Q: Which surface of the target does this binder cover? The target is an archaeal nucleotidyltransferase domain-containing protein, and the binder is a 93-residue helical minibinder.

Target: MLKVVRINIEEGEKTYRDLENRLIEFLKRIKTRFEIKKVLVYGSFAKRELHEGSDIDIIMIGVFKGKMHERILDVLRETDLPIEPLCYTENEFQKMLENKNPLILEVLEKGYWLKI

Starting binder: SEQEELERIKRILIRIHKLLDKIRKLISFIYDDVADEGDGEENQRIKETLRRIYEISSELMKIVYILRYLVIVEAGDPRSLVYEAGKRLLASL

Structure prediction before any mutation:
């Protein structure tokens, strides 16, 4: 019983680590071309609550132009990873924080910054 | 069979979780649109309503995750990633 529980914990942690490493490698590959400055991870991945069909929720902060859906599509074209990106400029992100946007407040409380 | 029914229930709970997550993101977008229009009394009332709906959706997502954990326990599969996360959520209640 205890050995089975420990195996599940270690296997789950390795899964998170493997997905995170793949995400970091992808982001490093596109960082300069997309002018990405910072990335936050949030949602079920950050909470270690993954399930079948989970996406990796990320906020990308950088130099972005155009509408949100165009930014998202441009990023998604570069990977097969199951990510759900939101792409903000630094000014947009700061404004959401000043507005006390409930998603951004949650991301800052329960998410984490990804080192890229 | 019982295992097939449990698996179907698990898939339904996953769908509900994804819908609730989408609702929260849509609320976030509308919230900023309202906040950017100004600080009038009507906009403040709408923002407060959006916050409440966001919180309700978040609580429902926790409940759905707990239900998924209970389904896994009933199926007898303790090796799932959901199993470990669900144990943590139940302990926090």
């Amino acid at each position: 019983m205890l050995k089975v529980v420990r195996i599940n914990i270690e296997e789950g942690e390795k899964t998170y680590r493997d997905l995170e490493n793949r995400l970091i490698e992808f982001l490093k590959r596109i960082k300069t071309r997309f002018e990405i400055k910072k990335v936050l991870v949030y949602g079920s991945f950050a909470k270690r609550e993954l399930h079948e069909g989970s996406d990796i929720d990320i906020i990308m902060i950088g130099v972005f132009k155009g509408k949100m859906h165009e930014r998202i599509l441009d990023v998604l074209r570069e990977t097969d990873l199951p990510i759900e990106p939101l792409c903000y400029t630094e000014n947009e992100f700061q404004k959401m924080l000043e507005n006390k946007n409930p998603l951004i407040l949650e991301v800052l409380e329960k998410g984490y910054w990804l080192k890229i | 069979s019982e295992q097939e029914e449990l698996e179907r229930i698990k898939r339904i709970l996953i769908r509900i979780h994804k819908l609730l997550d989408k609702i929260r993101k849509l609320i976030s977008f509308i919230y900023d649109d309202v906040a950017d229009e100004g600080d009038g009394e009507e906009n403040q009332r709408i923002k407060e309503t959006l916050r409440r709906i966001y919180e309700i959706s978040s609580e429902l997502m926790k409940i759905v995750y707990i239900l998924r954990y209970l389904v896994i326990v009933e199926a007898g599969d303790p090796r799932s990633l959901v199993y470990e996360a669900g144990k943590r959520l139940l302990a926090s209640l």

A: It covers the target's loop around E49 to G53, an acidic patch at D57 and E84, and the stretch from M96 to E106. All structures and binding outcomes here are computed, not measured.

Q: Would you expect binder substitutions Y to M at position 31 and R to K at position 88 to help engagement?

A: No, they should hinder it greatly. Binder Y31 hydrogen-bonds to the target backbone at N99 and K100, as binder R88 does at K47 and R48. The mutant has no reliable modelled placement, and neither substitution can be blamed alone.

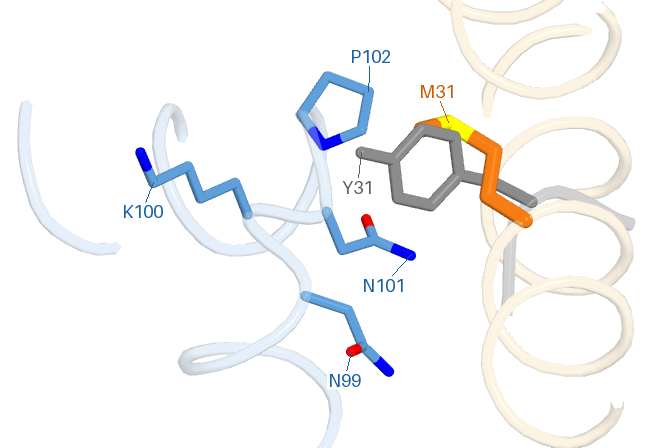
Y to M at position 31, old side chain gray and new orange, beside target N99 to P102 in blue. Here and below, any dashes link polar atoms that lie close in one sampled model; only those that persist from model to model count as bonds in the text.

Q: If I introduce L to S at position 81, does binding go down?

A: No, predicted binding holds steady. This loop residue trades packing against target G12 for a hydrogen bond to the target's L50 backbone, while the binder shifts and its R88 loses a backbone bond.

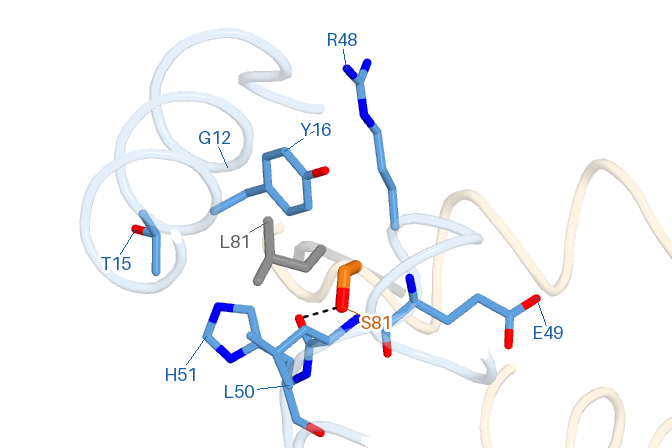
L to S at position 81, near target G12 and L50.

Q: What is the expected effect of K to A at position 25?

A: It is expected to diminish binding sharply. Binder K25, on helix 1, lies against target Y42 and forms salt bridges with target D57 and E84. Alanine reaches none of them, probably leaving that acidic patch uncompensated beside the binder's own negative D21.

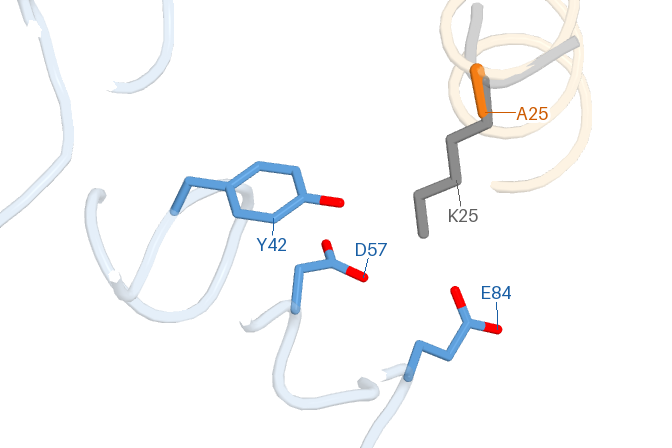
K to A at position 25, with target Y42, D57 and E84.

Q: Would R to K at position 24 with D to N at position 32 help?

A: Yes, it should help, and this mutant becomes the current lead. Both helix 1 residues keep their partners: position 24 pairs with target E106, while position 32 touches target M96 and hydrogen-bonds to target N101. The binder shifts, and its D36 lets go of target K95 and N99. These contacts do not explain the gain or show which substitution supplies it.

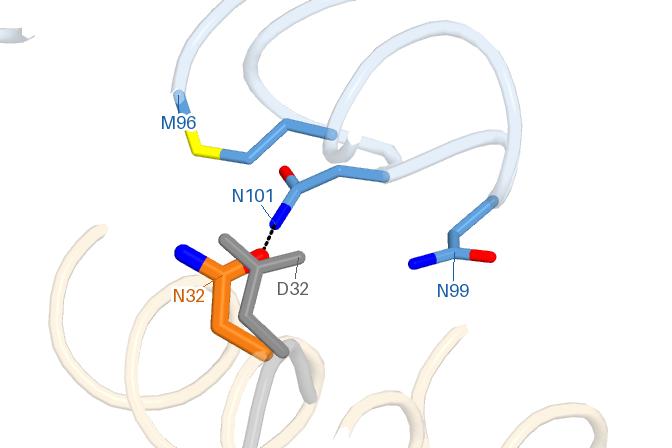
D to N at position 32, with target M96, N99 and N101.

Q: If I add S to R at position 28 and Y to L at position 54, does binding go down?

A: Yes, predicted binding drops steeply. Binder S28 hydrogen-bonds to target N101, and binder Y54 covers target P102 and L103 while bonding to E106. Arginine may crowd the site and leucine cannot make that bond, but the mutant has no trustworthy bound arrangement to inspect.

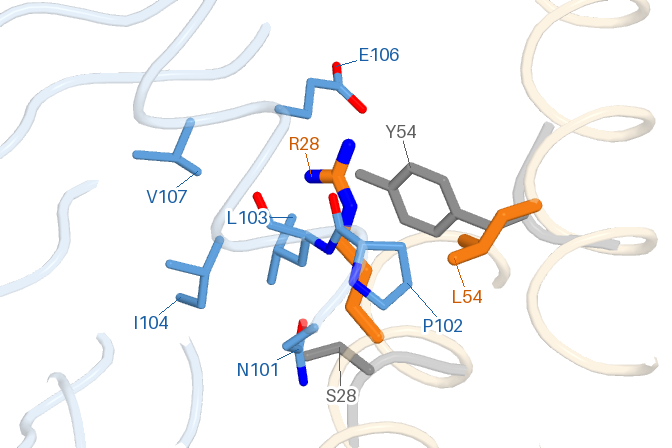
S to R at position 28 and Y to L at position 54, overlaid on the earlier pose near target N101, L103 and E106.

Q: What should I to V at position 14 do?

A: It is expected to have little effect. The helix 1 isoleucine only grazes target E52, whereas valine rests against target H51. Contacts gained elsewhere bring no clear benefit.

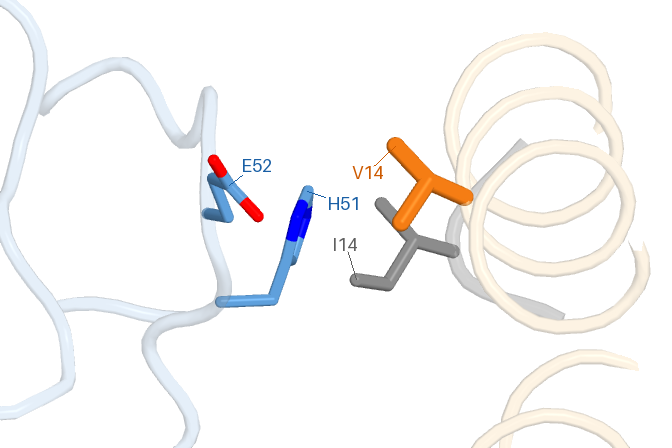
I to V at position 14, with target H51 and E52.

Q: Would you expect R to Q at position 11 to help?

A: No, predicted engagement seems unaffected. The arginine has no stable partner. Glutamine hydrogen-bonds to target E52 in a shifted pose, perhaps merely replacing a bond to water.

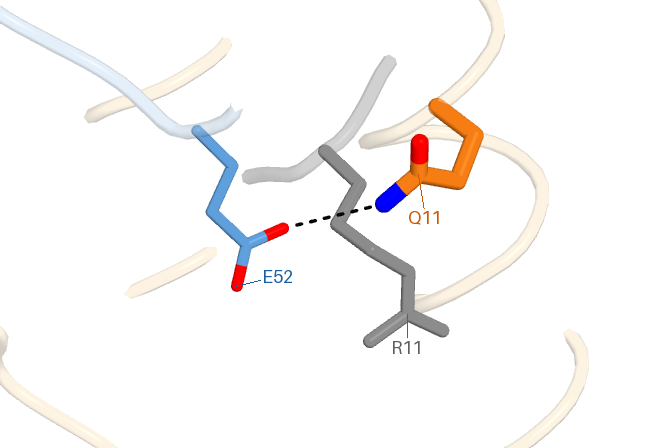
R to Q at position 11, with target E52.

Q: Does binding go down with Y to F at position 69?

A: No, it should hold steady. Neither ring makes lasting target contact from this helix 2 position, so the hydroxyl appears dispensable.

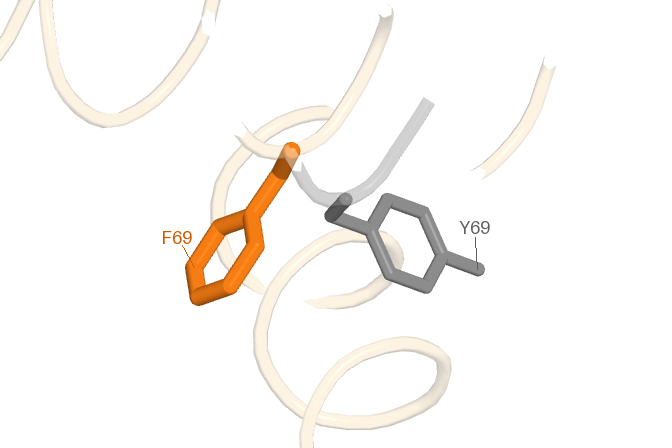
Y to F at position 69, with no target residue close enough to draw.

Q: What is the expected effect of Y to S at position 31 with N to L at position 32?

A: Binding is expected to diminish greatly. The pair removes the ring lying along target N99 to P102 and the amide bonded to target N101. No dependable complex emerges, and either loss could be responsible.

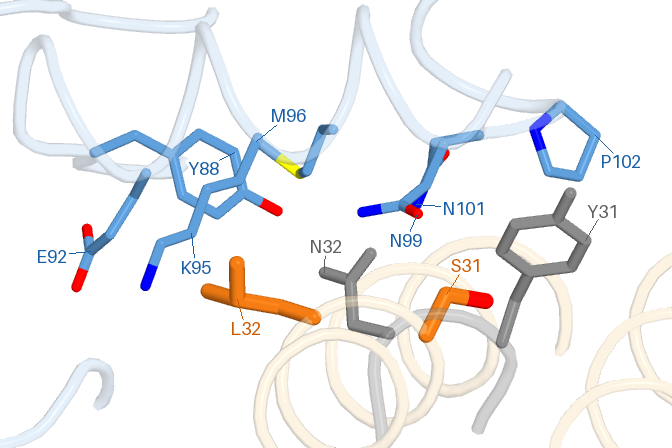
Y to S at position 31 and N to L at position 32, near target M96, N99 and N101.

Q: Would K to G at position 18 with Y to F at position 31 help?

A: No, modelled engagement is about the same. Glycine loses a bond to the target's G53 backbone. Phenylalanine loses tyrosine's hydrogen bonds but retains its packing, suggesting that the ring matters more than the hydroxyl. New contacts, including binder R51 with the target's N99 backbone, may also compensate.

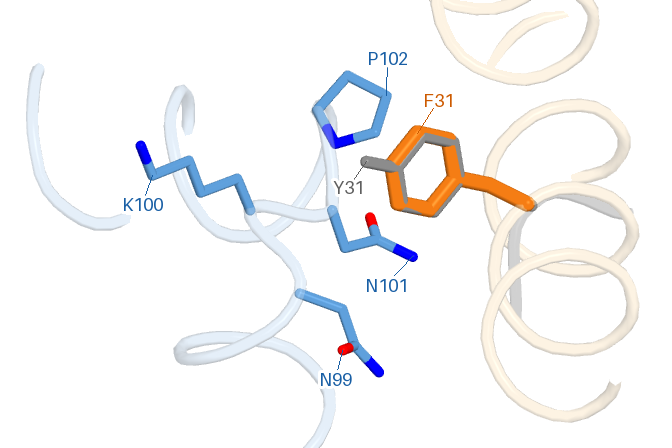
Y to F at position 31, with target N99 to P102.

Q: If I introduce R to N at position 79 and L to F at position 81, does binding fall?

A: No, it is predicted to hold. Binder N79 only brushes the target, where arginine had no steady contact. Binder F81 settles against target G12 and Y16, more contact than leucine makes, without evident reward.

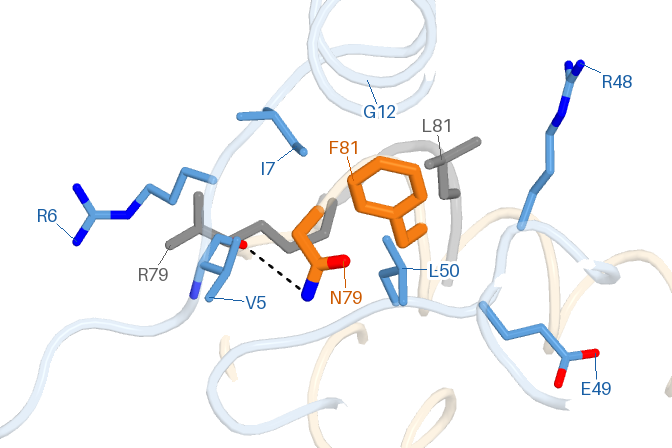
R to N at position 79 and L to F at position 81 near target I7 and G12, with the old binder overlaid on the new pose.

Q: What should V to F at position 82 do?

A: No real effect is expected. This helix 3 valine skims target L50, and the larger ring finds no stable partner.

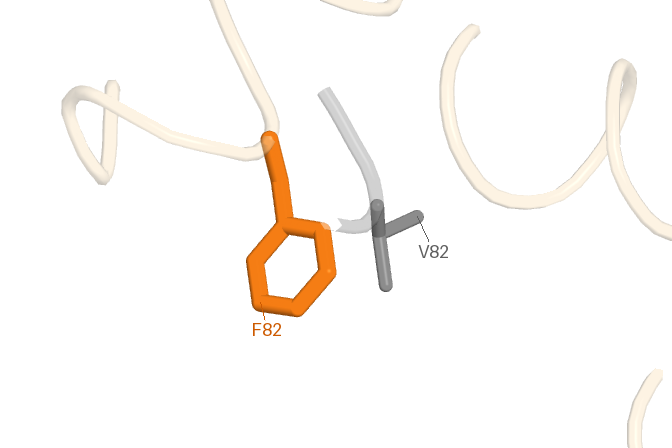
V to F at position 82, with the old binder overlaid on the new pose and no target residue near enough to draw.

Q: Would Y to F at position 65 with L to K at position 81 help?

A: No, engagement should stay similar. Either ring at position 65 lies against target E49, and lysine leans on target G12, which leucine only grazes.

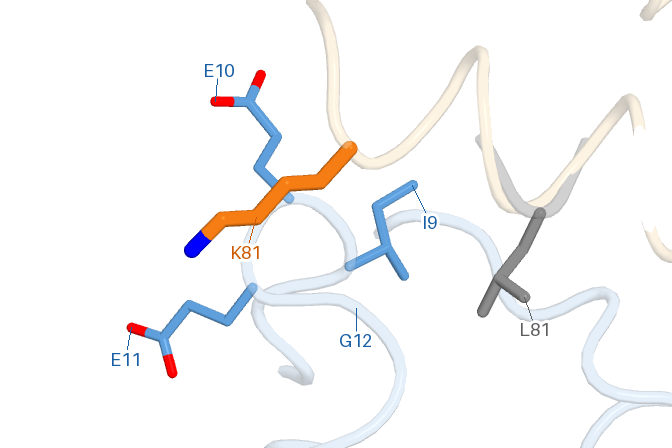
L to K at position 81 near target I9 to G12, with the old binder overlaid on the new pose.

Q: Does L to V at position 81 lower binding?

A: No, predicted binding holds steady. A glancing contact with target G12 gives way to packing against target Y16, consistent with a tolerant binder loop.

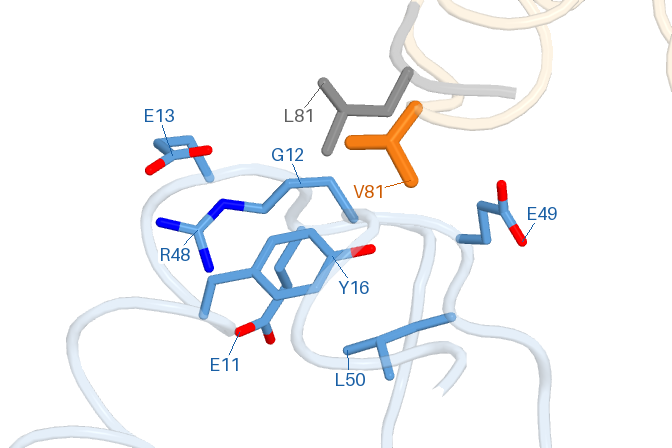
L to V at position 81, near target G12 and Y16.

Q: What is the expected effect of R to M at position 68?

A: It is expected to enhance binding, so M68 joins K24 and N32 in the current lead. Both arginine and methionine reach target H51 from helix 2, but the pose shifts. Binder H17 now hydrogen-bonds to that histidine, binder Y65 bonds to the target's L50 backbone, and binder K25 packs against target E84. A neutral, flexible side chain may suit the histidine ring better and let its neighbours settle.

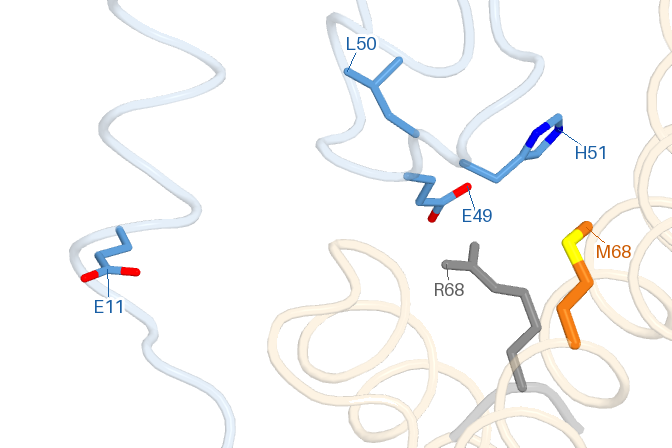
R to M at position 68, with target E49, L50 and H51.

Q: Would you expect F to L at position 29 to help?

A: No, predicted engagement seems unaffected. Leucine gives up the ring's contact with target L86, which apparently contributes little.

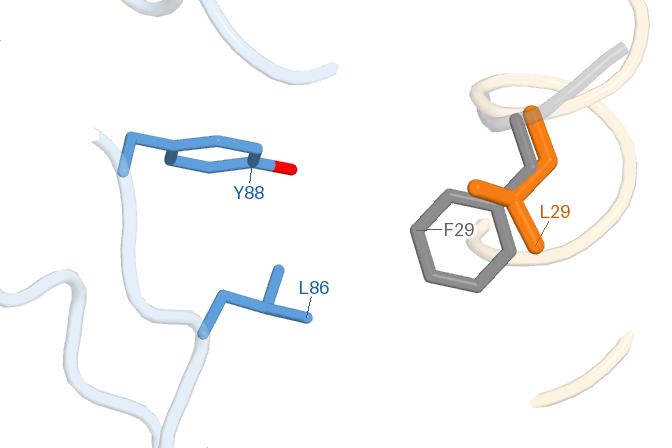
F to L at position 29, with target L86 and Y88.

Q: If I introduce I to V at position 14 into this lead, does binding go down?

A: No, it should hold steady again. Valine preserves the packing against target H51 and adds target E52, so either branched side chain seems adequate.

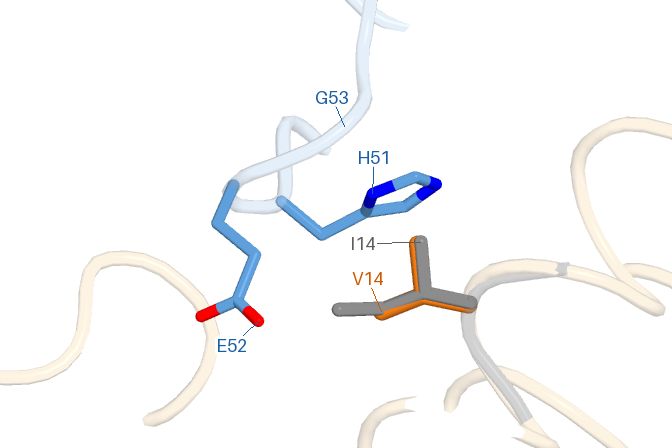
I to V at position 14, with target H51, E52 and G53.

Q: What should Y to N at position 54 with S to L at position 80 do?

A: They are expected to diminish binding severely. Asparagine keeps the hydrogen bond to target E106 but loses the packing over target P102, L103 and E106. Position 80 moves from brushing target I7 to touching N8, and binder H17 and K25 lose packing. The missing ring is a plausible cause, though no mutant isolates it.

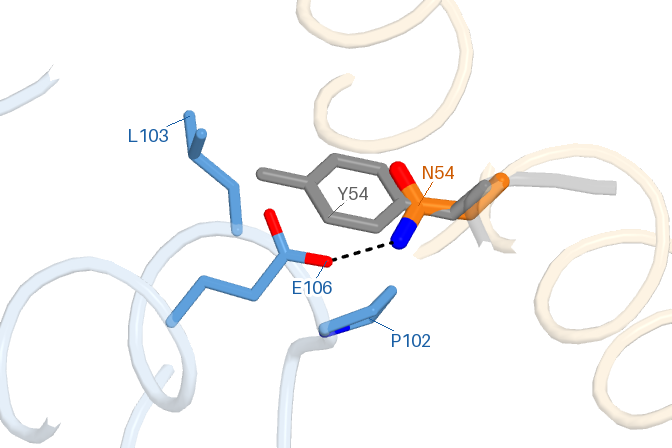
Y to N at position 54, with target P102, L103 and E106.

Q: Would R to K at position 51 with L to V at position 81 help?

A: No, modelled engagement stays about level. Position 51 still rests on target P102, while position 81 exchanges target T15 for Y16 and L50.

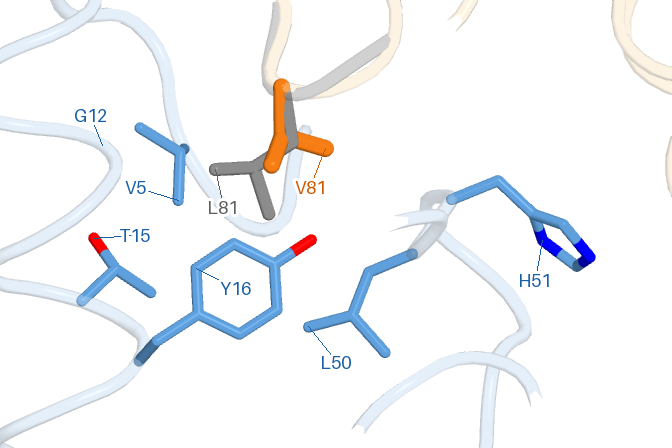
L to V at position 81, near target T15, Y16 and L50.

Q: Which design comes out best overall?

A: The one carrying R to K at position 24, D to N at position 32 and R to M at position 68. It is predicted to bind far better than the start, with a confidently modelled interface.

Final binder: SEQEELERIKRILIRIHKLLDKIKKLISFIYNDVADEGDGEENQRIKETLRRIYEISSELMKIVYILMYLVIVEAGDPRSLVYEAGKRLLASL

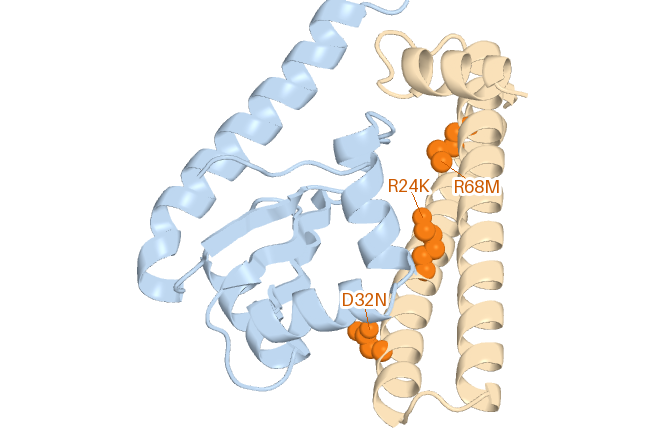
The final complex, target pale blue and binder pale orange, with side chains that differ from the start as orange spheres.

Q: What does this target want from a binder?

A: The predictions favor a positive side chain at binder position 25, facing target D57 and E84, and methionine over arginine at position 68, beside target H51. They favor binder K24 and N32 as a pair. From combined substitutions, they also suggest keeping aromatic rings at positions 31 and 54 around target P102, and compact polar residues at 28 and 32 for target N101.

Avoid trimming binder K25 to alanine, and be wary of removing those rings or crowding position 28. Binder positions 11, 14, 29, 69, 81 and 82 tolerate the substitutions tried, and an extra contact there does not by itself improve predicted binding.